# Fitting a minibinder to a nucleotidyl transferase domain

The surface this binder covers is made of short helices, a stretch of strand and neighbouring loops, with hydrophobic side chains lying among charged and polar ones. It belongs to a polymerase nucleotidyl transferase domain-containing protein from the Bacteroidota/Chlorobiota group.

Target sequence: MITPQQENIIRKITHRVRPTLVGIFGSYARGEENESSDLDILIDFEMKVDLLELIGMEQELSELLGIKVDLISLRSVNRSLKPYIESDLIRII

Starting minibinder, 73 residues: MSLSKPLDFFERLARHLERFKNNGDFSEEFREDFMRAAEELAERLLKEGFDEKEVRARARYVEKLARIYFKNR

This is the structural model for those sequences.
């Protein structure tokens, strides 16, 4: 689980690309995280954002949160796997 | 976008590719984005004067992983 402060950091940083969706999934969404767990964040947007821009944002989030962040574009996820991600999803935006 | 440690971006690219390997399929959009990003990163770092040996080694590693994970490579 993430804190309200961490949620606000995620919201503030991701807002720079005007996302249509930002959410948490995986172990952090289920409350099953441990010290080695990555924070899985799903993001989507109206305009295509370059992968290098997303990776730069991922690095900034990791530094600000002190957690290894995996920032994943919804458009990068295989269509057959979307239902599994969405079933865990906790929306921030 | 912040590129505070540009050589580390190759490692992050590799992590993105490995993250999806156990899921079976990659979207066509991700494959295209990944290949473009890897090429642009290498080209940019060479032009900016980063160590050529380091850039080439990391780019080759990422390219090798991509050949393993994309069906058409």
């Amino acid at each position: 689980m993430i804190t309200p402060q961490q949620e606000n950091i995620i919201r503030k940083i991701t807002h720079r690309v005007r996302p249509t969706l930002v959410g948490i999934f995986g172990s952090y969404a289920r409350g099953e995280e441990n010290e080695s767990s990555d924070l899985d964040i799903l993001i989507d947007f109206e305009m295509k954002v370059d992968l290098l821009e997303l990776i730069g944002m991922e690095q900034e989030l990791s530094e600000l949160l002190g957690i290894k962040v995996d920032l994943i574009s919804l458009r990068s996820v295989n269509r057959s796997l979307k239902p599994y991600i969405e079933s865990d999803l906790i929306r921030i935006i | 976008m912040s590129l505070s440690k540009p050589l580390d971006f190759f490692e992050r690219l590799a992590r993105h590719l490995e993250r999806f390997k156990n899921n079976g399929d990659f979207s066509e959009e991700f494959r295209e984005d990944f290949m473009r990003a890897a090429e642009e990163l290498a080209e940019r770092l060479l032009k900016e004067g980063f160590d050529e040996k380091e850039v080439r080694a990391r780019a080759r590693y990422v390219e090798k992983l991509a050949r393993i994970y994309f069906k058409n490579r």

All structures and binding outcomes here are computed predictions, and none comes from an experiment. Each candidate makes substitutions in the incumbent, the best binder so far.

## 1. Asp33Leu

Binder Asp33, in helix 2, has no assignable contacts because the starting design cannot be placed reliably on the target. The prediction for Asp33Leu is a setback. Its placement is also uncertain, so the structure offers no explanation, and the starting design stays.

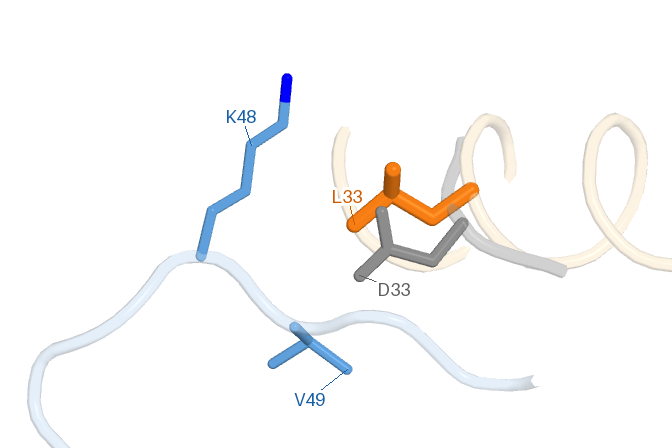
Asp33Leu near target Lys48 and Val49, with the old binder laid onto the new pose, the old side chain gray, the new one orange and target residues blue. Dashes in these pictures mark polar contacts in a single prediction; only those that persist from model to model count as bonds in the text.

## 2. Asn23Leu

Binder Asn23, in helix 1, likewise has no defined partners. Asn23Leu is predicted to be roughly binding-neutral. The binder still finds no convincing position, and the substitution is dropped.

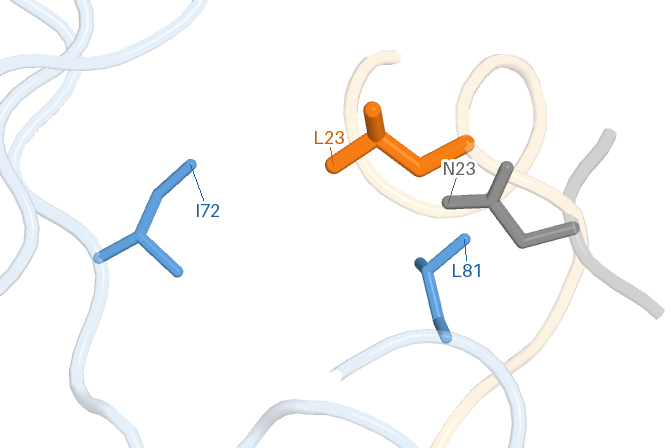
Asn23Leu near target Ile72 and Leu81.

## 3. Phe9Tyr/Arg19Ile

Both positions lie in binder helix 1, their contacts still undefined. Bearing Phe9Tyr/Arg19Ile, the binder is predicted to bind more strongly and becomes the incumbent. It now docks credibly, with Tyr9 against target Ile55, Gly56 and Gln59, and Ile19 against target Asp70 and Ile72. The two may anchor the helix at separate points, though neither can be credited alone.

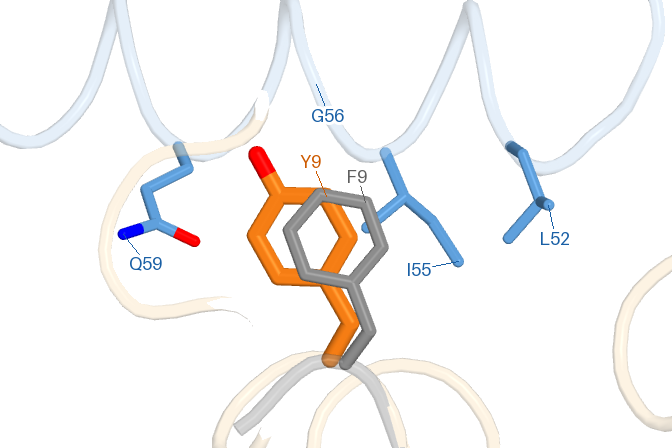
Phe9Tyr beside target Leu52, Ile55, Gly56 and Gln59.

## 4. Tyr9Arg/Ile19Arg

Arginine replaces both the tyrosine over target Ile55, Gly56 and Gln59 and the isoleucine over target Asp70 and Ile72. In the model, this probably impairs binding, and the incumbent stays. Binder Arg9 retains only target Ile55, Arg19 forms a salt bridge with target Asp70, and binder Asn23 leaves target Leu81. The ion pair apparently cannot repay the lost packing.

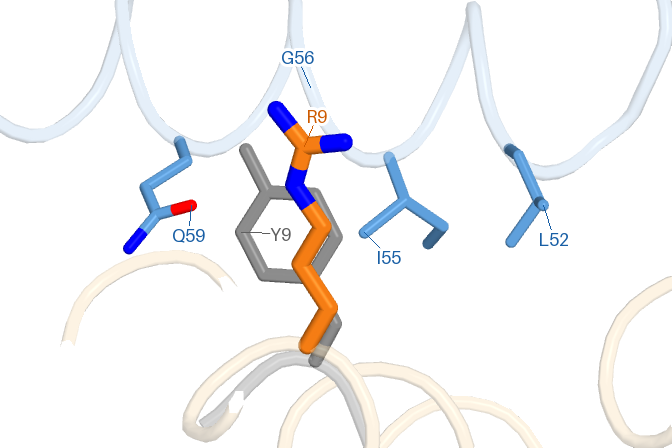
Tyr9Arg beside target Leu52, Ile55, Gly56 and Gln59.

## 5. Asn23Leu/Asp25Gly

Binder Asn23 rests on target Leu81, while Asp25, in the following loop, grazes target Asn78. Asn23Leu/Asp25Gly yields a binder predicted to grip far more firmly, and both substitutions are kept.

Leu23 brushes target Phe25, Leu81 and Ile85, and Gly25 brushes target Asn78 and Leu81. Elsewhere, binder Ser27 gains a backbone hydrogen bond with target Ser76, binder His16 meets target Glu58, and binder Glu29 pairs with target Lys48. Glycine may let the loop settle, but leucine could contribute too, since its earlier neutral result came in a binder without a reliable placement.

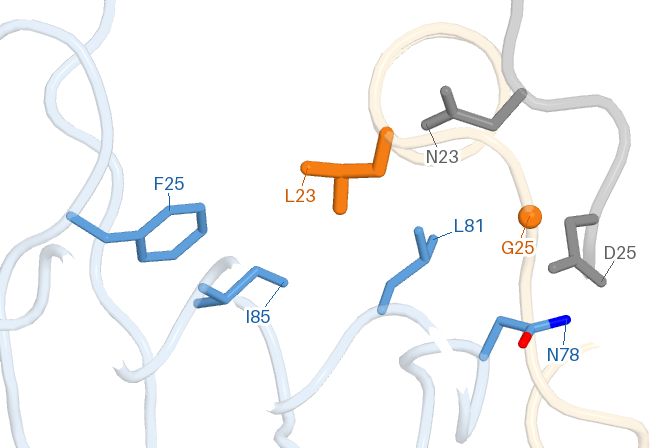
Asn23Leu/Asp25Gly near target Phe25, Asn78, Leu81 and Ile85, with the old binder laid onto the new pose.

## 6. Asn22Asp/Arg56Glu

Binder Asn22 in helix 1 and Arg56 in helix 3 make no persistent target contact. Relative to the incumbent, this candidate is expected to bind about the same and is set aside. Binder Phe26 gains a backbone hydrogen bond to target Asn78, but both new acids stay off the interface, which may be why they matter little.

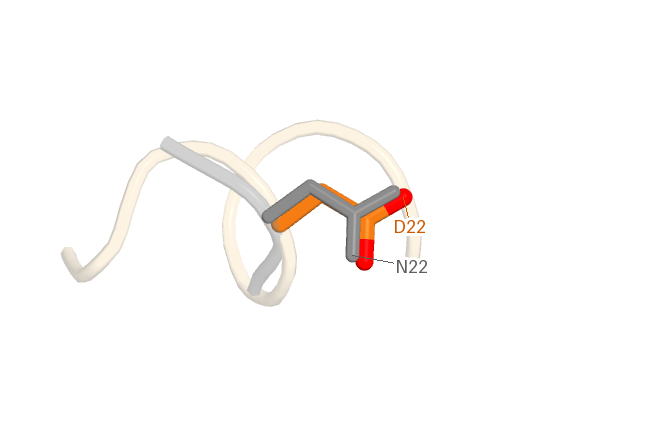
Asn22Asp, with no target residue close enough to draw.

## 7. His16Ser/Ser27Gln

Binder His16, in helix 1, lies against target Ile55 and Glu58 and hydrogen-bonds to the latter. Ser27, in the binder loop, bonds to the backbones of target Arg75 and Ser76. The prediction for His16Ser/Ser27Gln is a large setback, and it is discarded. No reliable placement survives. Serine may be too short to reach the glutamate, or glutamine too long for the loop's close approach.

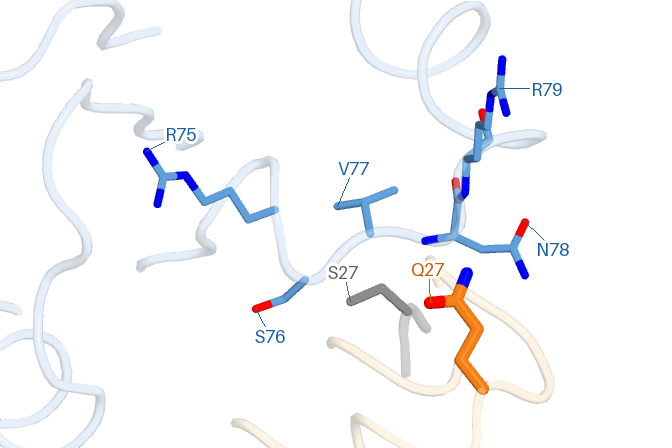
Ser27Gln laid onto the earlier pose, beside target Arg75, Ser76, Val77, Asn78 and Arg79.

## 8. Asp8Lys/His16Ile

In binder helix 1, Asp8 has no lasting partner, while His16 engages target Ile55 and Glu58. Asp8Lys/His16Ile is a predicted loss for binding and is not kept. Lys8 only grazes target Gln59, and Ile16 keeps target Ile55 but loses Glu58. Binder Arg12 shifts from target Gln59 to the backbone of target Val69, near the like charge of target Lys68. Losing the histidine's hydrogen bond is one plausible cost.

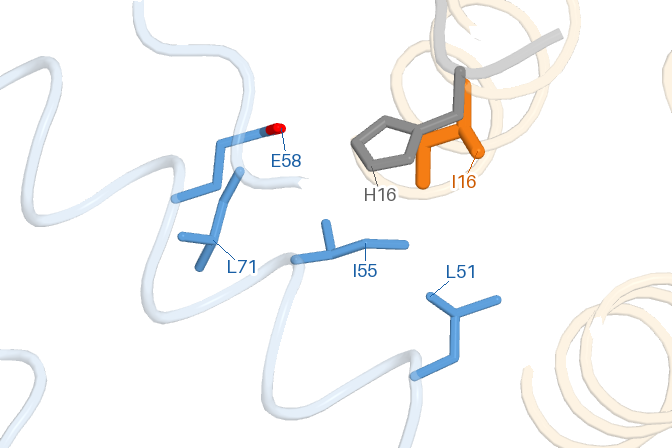
His16Ile among target Leu51, Ile55, Glu58 and Leu71.

## 9. Asp33Lys/Ala37Leu

In binder helix 2, Asp33 forms a salt bridge with target Lys48, and Ala37 sits against target Leu51 and Leu52. With Asp33Lys/Ala37Leu, the binder is predicted to bind far less strongly, so the incumbent stands. Docking becomes uncertain, perhaps because the lysines repel or the new leucine crowds a tight contact.

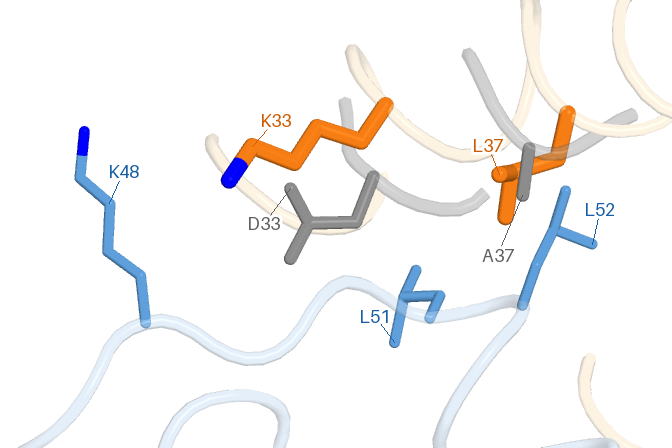
Asp33Lys/Ala37Leu near target Lys48, Leu51 and Leu52.

## 10. Tyr9Leu/Leu23Asp

Binder Tyr9 covers target Ile55, Gly56 and Gln59, while Leu23 lightly contacts target Phe25, Leu81 and Ile85. Tyr9Leu/Leu23Asp is computed to impair binding severely and is rejected. Leu9 misses target Gly56, and Asp23 contacts only target Leu81. Removing the ring and putting a carboxylate by a hydrophobic patch could both be costly.

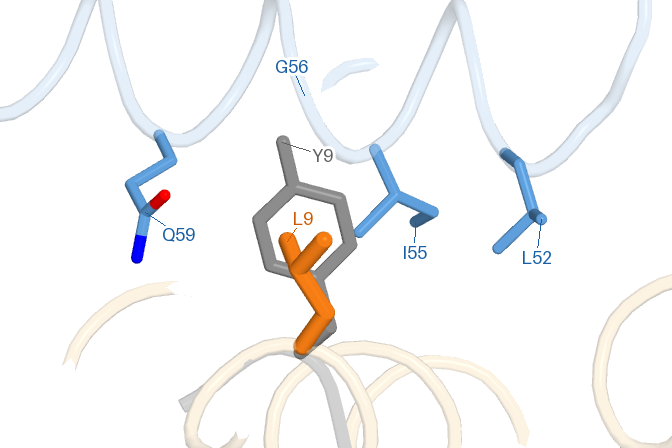
Tyr9Leu beside target Leu52, Ile55, Gly56 and Gln59.

## 11. Leu13Arg

Binder Leu13, in helix 1, leans on target Leu51. Leu13Arg yields a binder predicted to grip far less firmly, so leucine stays. This single change abolishes reliable docking, suggesting that the hydrophobic contact cannot accommodate a long, charged side chain.

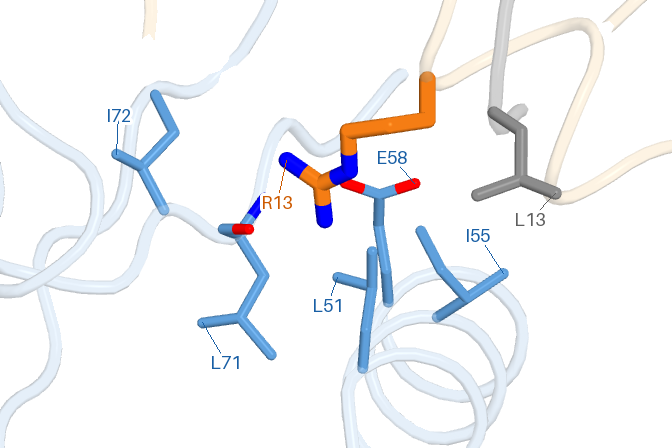
Leu13Arg laid onto the earlier pose, among target Leu51, Ile55, Glu58, Leu71 and Ile72.

## 12. Phe20Ile

Binder Phe20, in helix 1, contacts target Ile72, Ser76 and Val77. Relative to the incumbent, Phe20Ile is predicted to bind better and takes its place. Ile20 keeps target Ser76 and Val77. Binder Arg15 now meets target Lys68, binder Leu23 settles on target Phe25, and binder Gly25 makes a backbone hydrogen bond with target Asn78. The smaller side chain may let its neighbours approach more closely.

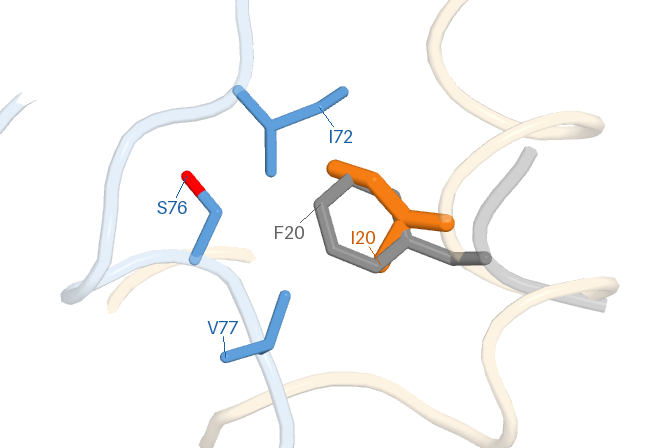
Phe20Ile beside target Ile72, Ser76 and Val77.

## 13. Arg12Leu/His16Lys

In binder helix 1, Arg12 lies along target Ile55 and Gln59, while His16 touches target Ile55 and hydrogen-bonds to target Glu58. The prediction for Arg12Leu/His16Lys is a neutral change, and it is not adopted. Leu12 keeps the same partners, and Lys16 forms a salt bridge with target Glu58 and bonds to the backbone of target Leu71. Binder Leu13 gains target Ile55 as binder Met1 loses target Glu53. Lysine seems able to take over the histidine's polar role.

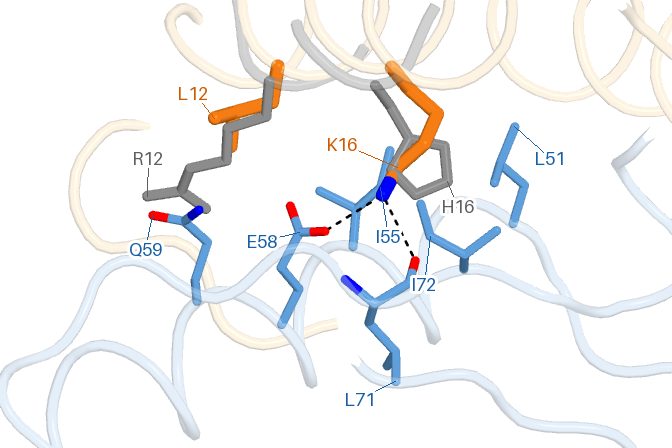
Arg12Leu/His16Lys among target Leu51, Ile55, Glu58, Gln59, Leu71 and Ile72.

## 14. Leu3Met/Glu11Lys

Neither Leu3, in the binder's opening loop, nor Glu11, in helix 1, touches the target consistently. Leu3Met/Glu11Lys is a predicted gain for binding and is carried forward. The new residues also lack steady partners, so the contacts do not explain the gain.

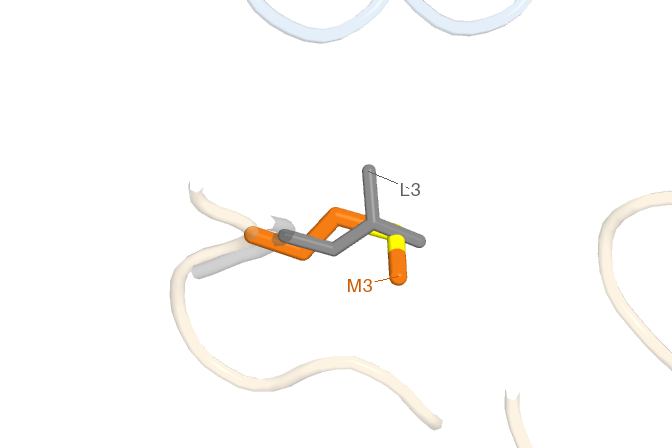
Leu3Met, with no target residue near enough to show.

## 15. Leu13Met/Ala37Ser

Binder Leu13 now contacts target Leu51, Leu52 and Ile55, and binder Ala37 meets the same two leucines. Bearing Leu13Met/Ala37Ser, the binder is predicted to bind more strongly and becomes the incumbent. Met13 holds target Leu51 and Ile55, and Ser37 keeps both leucines.

Binder Ser4 gains hydrogen bonds to target Gln59 and Glu63, and binder Tyr9 reaches target Leu52. Binder Arg15 leaves the like-charged target Lys68, while binder His16 loses target Ile55. A modest reseating may explain the gain, though neither substitution is tested alone.

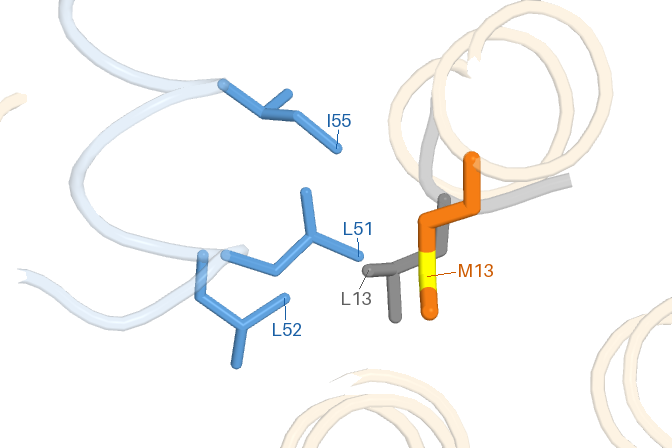
Leu13Met beside target Leu51, Leu52 and Ile55.

## 16. Ile19Trp/Gly24Ser

Binder Ile19 fits against target Phe25, Asp70 and Ile72, and Gly24, in the binder loop, skims target Asn78 and Leu81. Ile19Trp/Gly24Ser is predicted to impair binding greatly and is discarded. The binder can no longer be placed reliably. Tryptophan may be too bulky, or the loop may need glycine's backbone freedom.

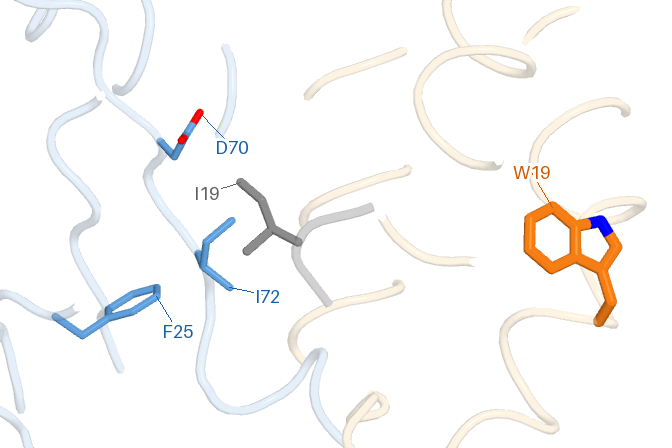
Ile19Trp laid onto the earlier pose, beside target Phe25, Asp70 and Ile72.

## What this target wants from a binder

The best design is candidate 15, predicted to bind far better than the start, with a confidently modelled interface. It carries Leu3Met/Phe9Tyr/Glu11Lys/Leu13Met/Arg19Ile/Phe20Ile/Asn23Leu/Asp25Gly/Ala37Ser.

Final sequence: MSMSKPLDYFKRMARHLEIIKNLGGFSEEFREDFMRSAEELAERLLKEGFDEKEVRARARYVEKLARIYFKNR

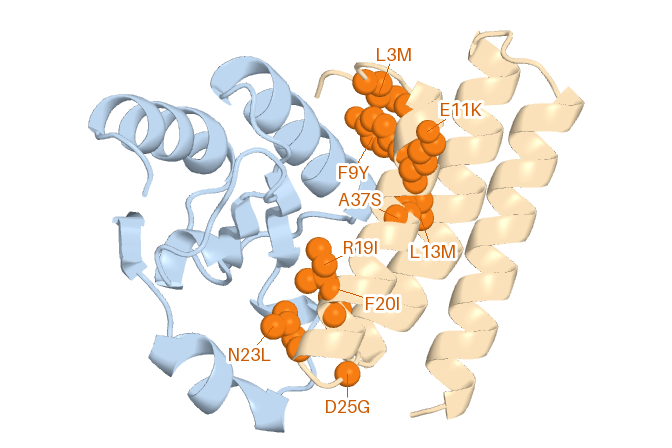
The final complex, with the target pale blue, the binder pale orange and side chains that differ from the start as orange spheres.

The predictions favor a largely hydrophobic stripe along binder helix 1. At one end, tyrosine at 9 and methionine or leucine at 13 cover the target helix around Leu51, Leu52 and Ile55. At the other, medium-sized aliphatic residues at 19, 20 and 23 cover target Phe25, Ile72, Val77 and Ile85. Between them, position 16 appears to need a donor that reaches target Glu58, such as histidine or lysine, and the final model adds salt bridges from binder Arg12 to that glutamate and from binder Arg15 to target Asp38 and Asp70.

In the binder loop, the favored designs have small residues, with Gly25 and Ser27 bonding to the target backbone. In binder helix 2, they keep aspartate at 33 and alanine or serine at 37, while Phe30 and Phe34 rest on target Leu51.

The predictions argue most directly against arginine at binder position 13. Paired substitutions also suggest avoiding charge at 9, 19 and 23, a positive residue at 33, and extra bulk at 19, 24, 27 and 37.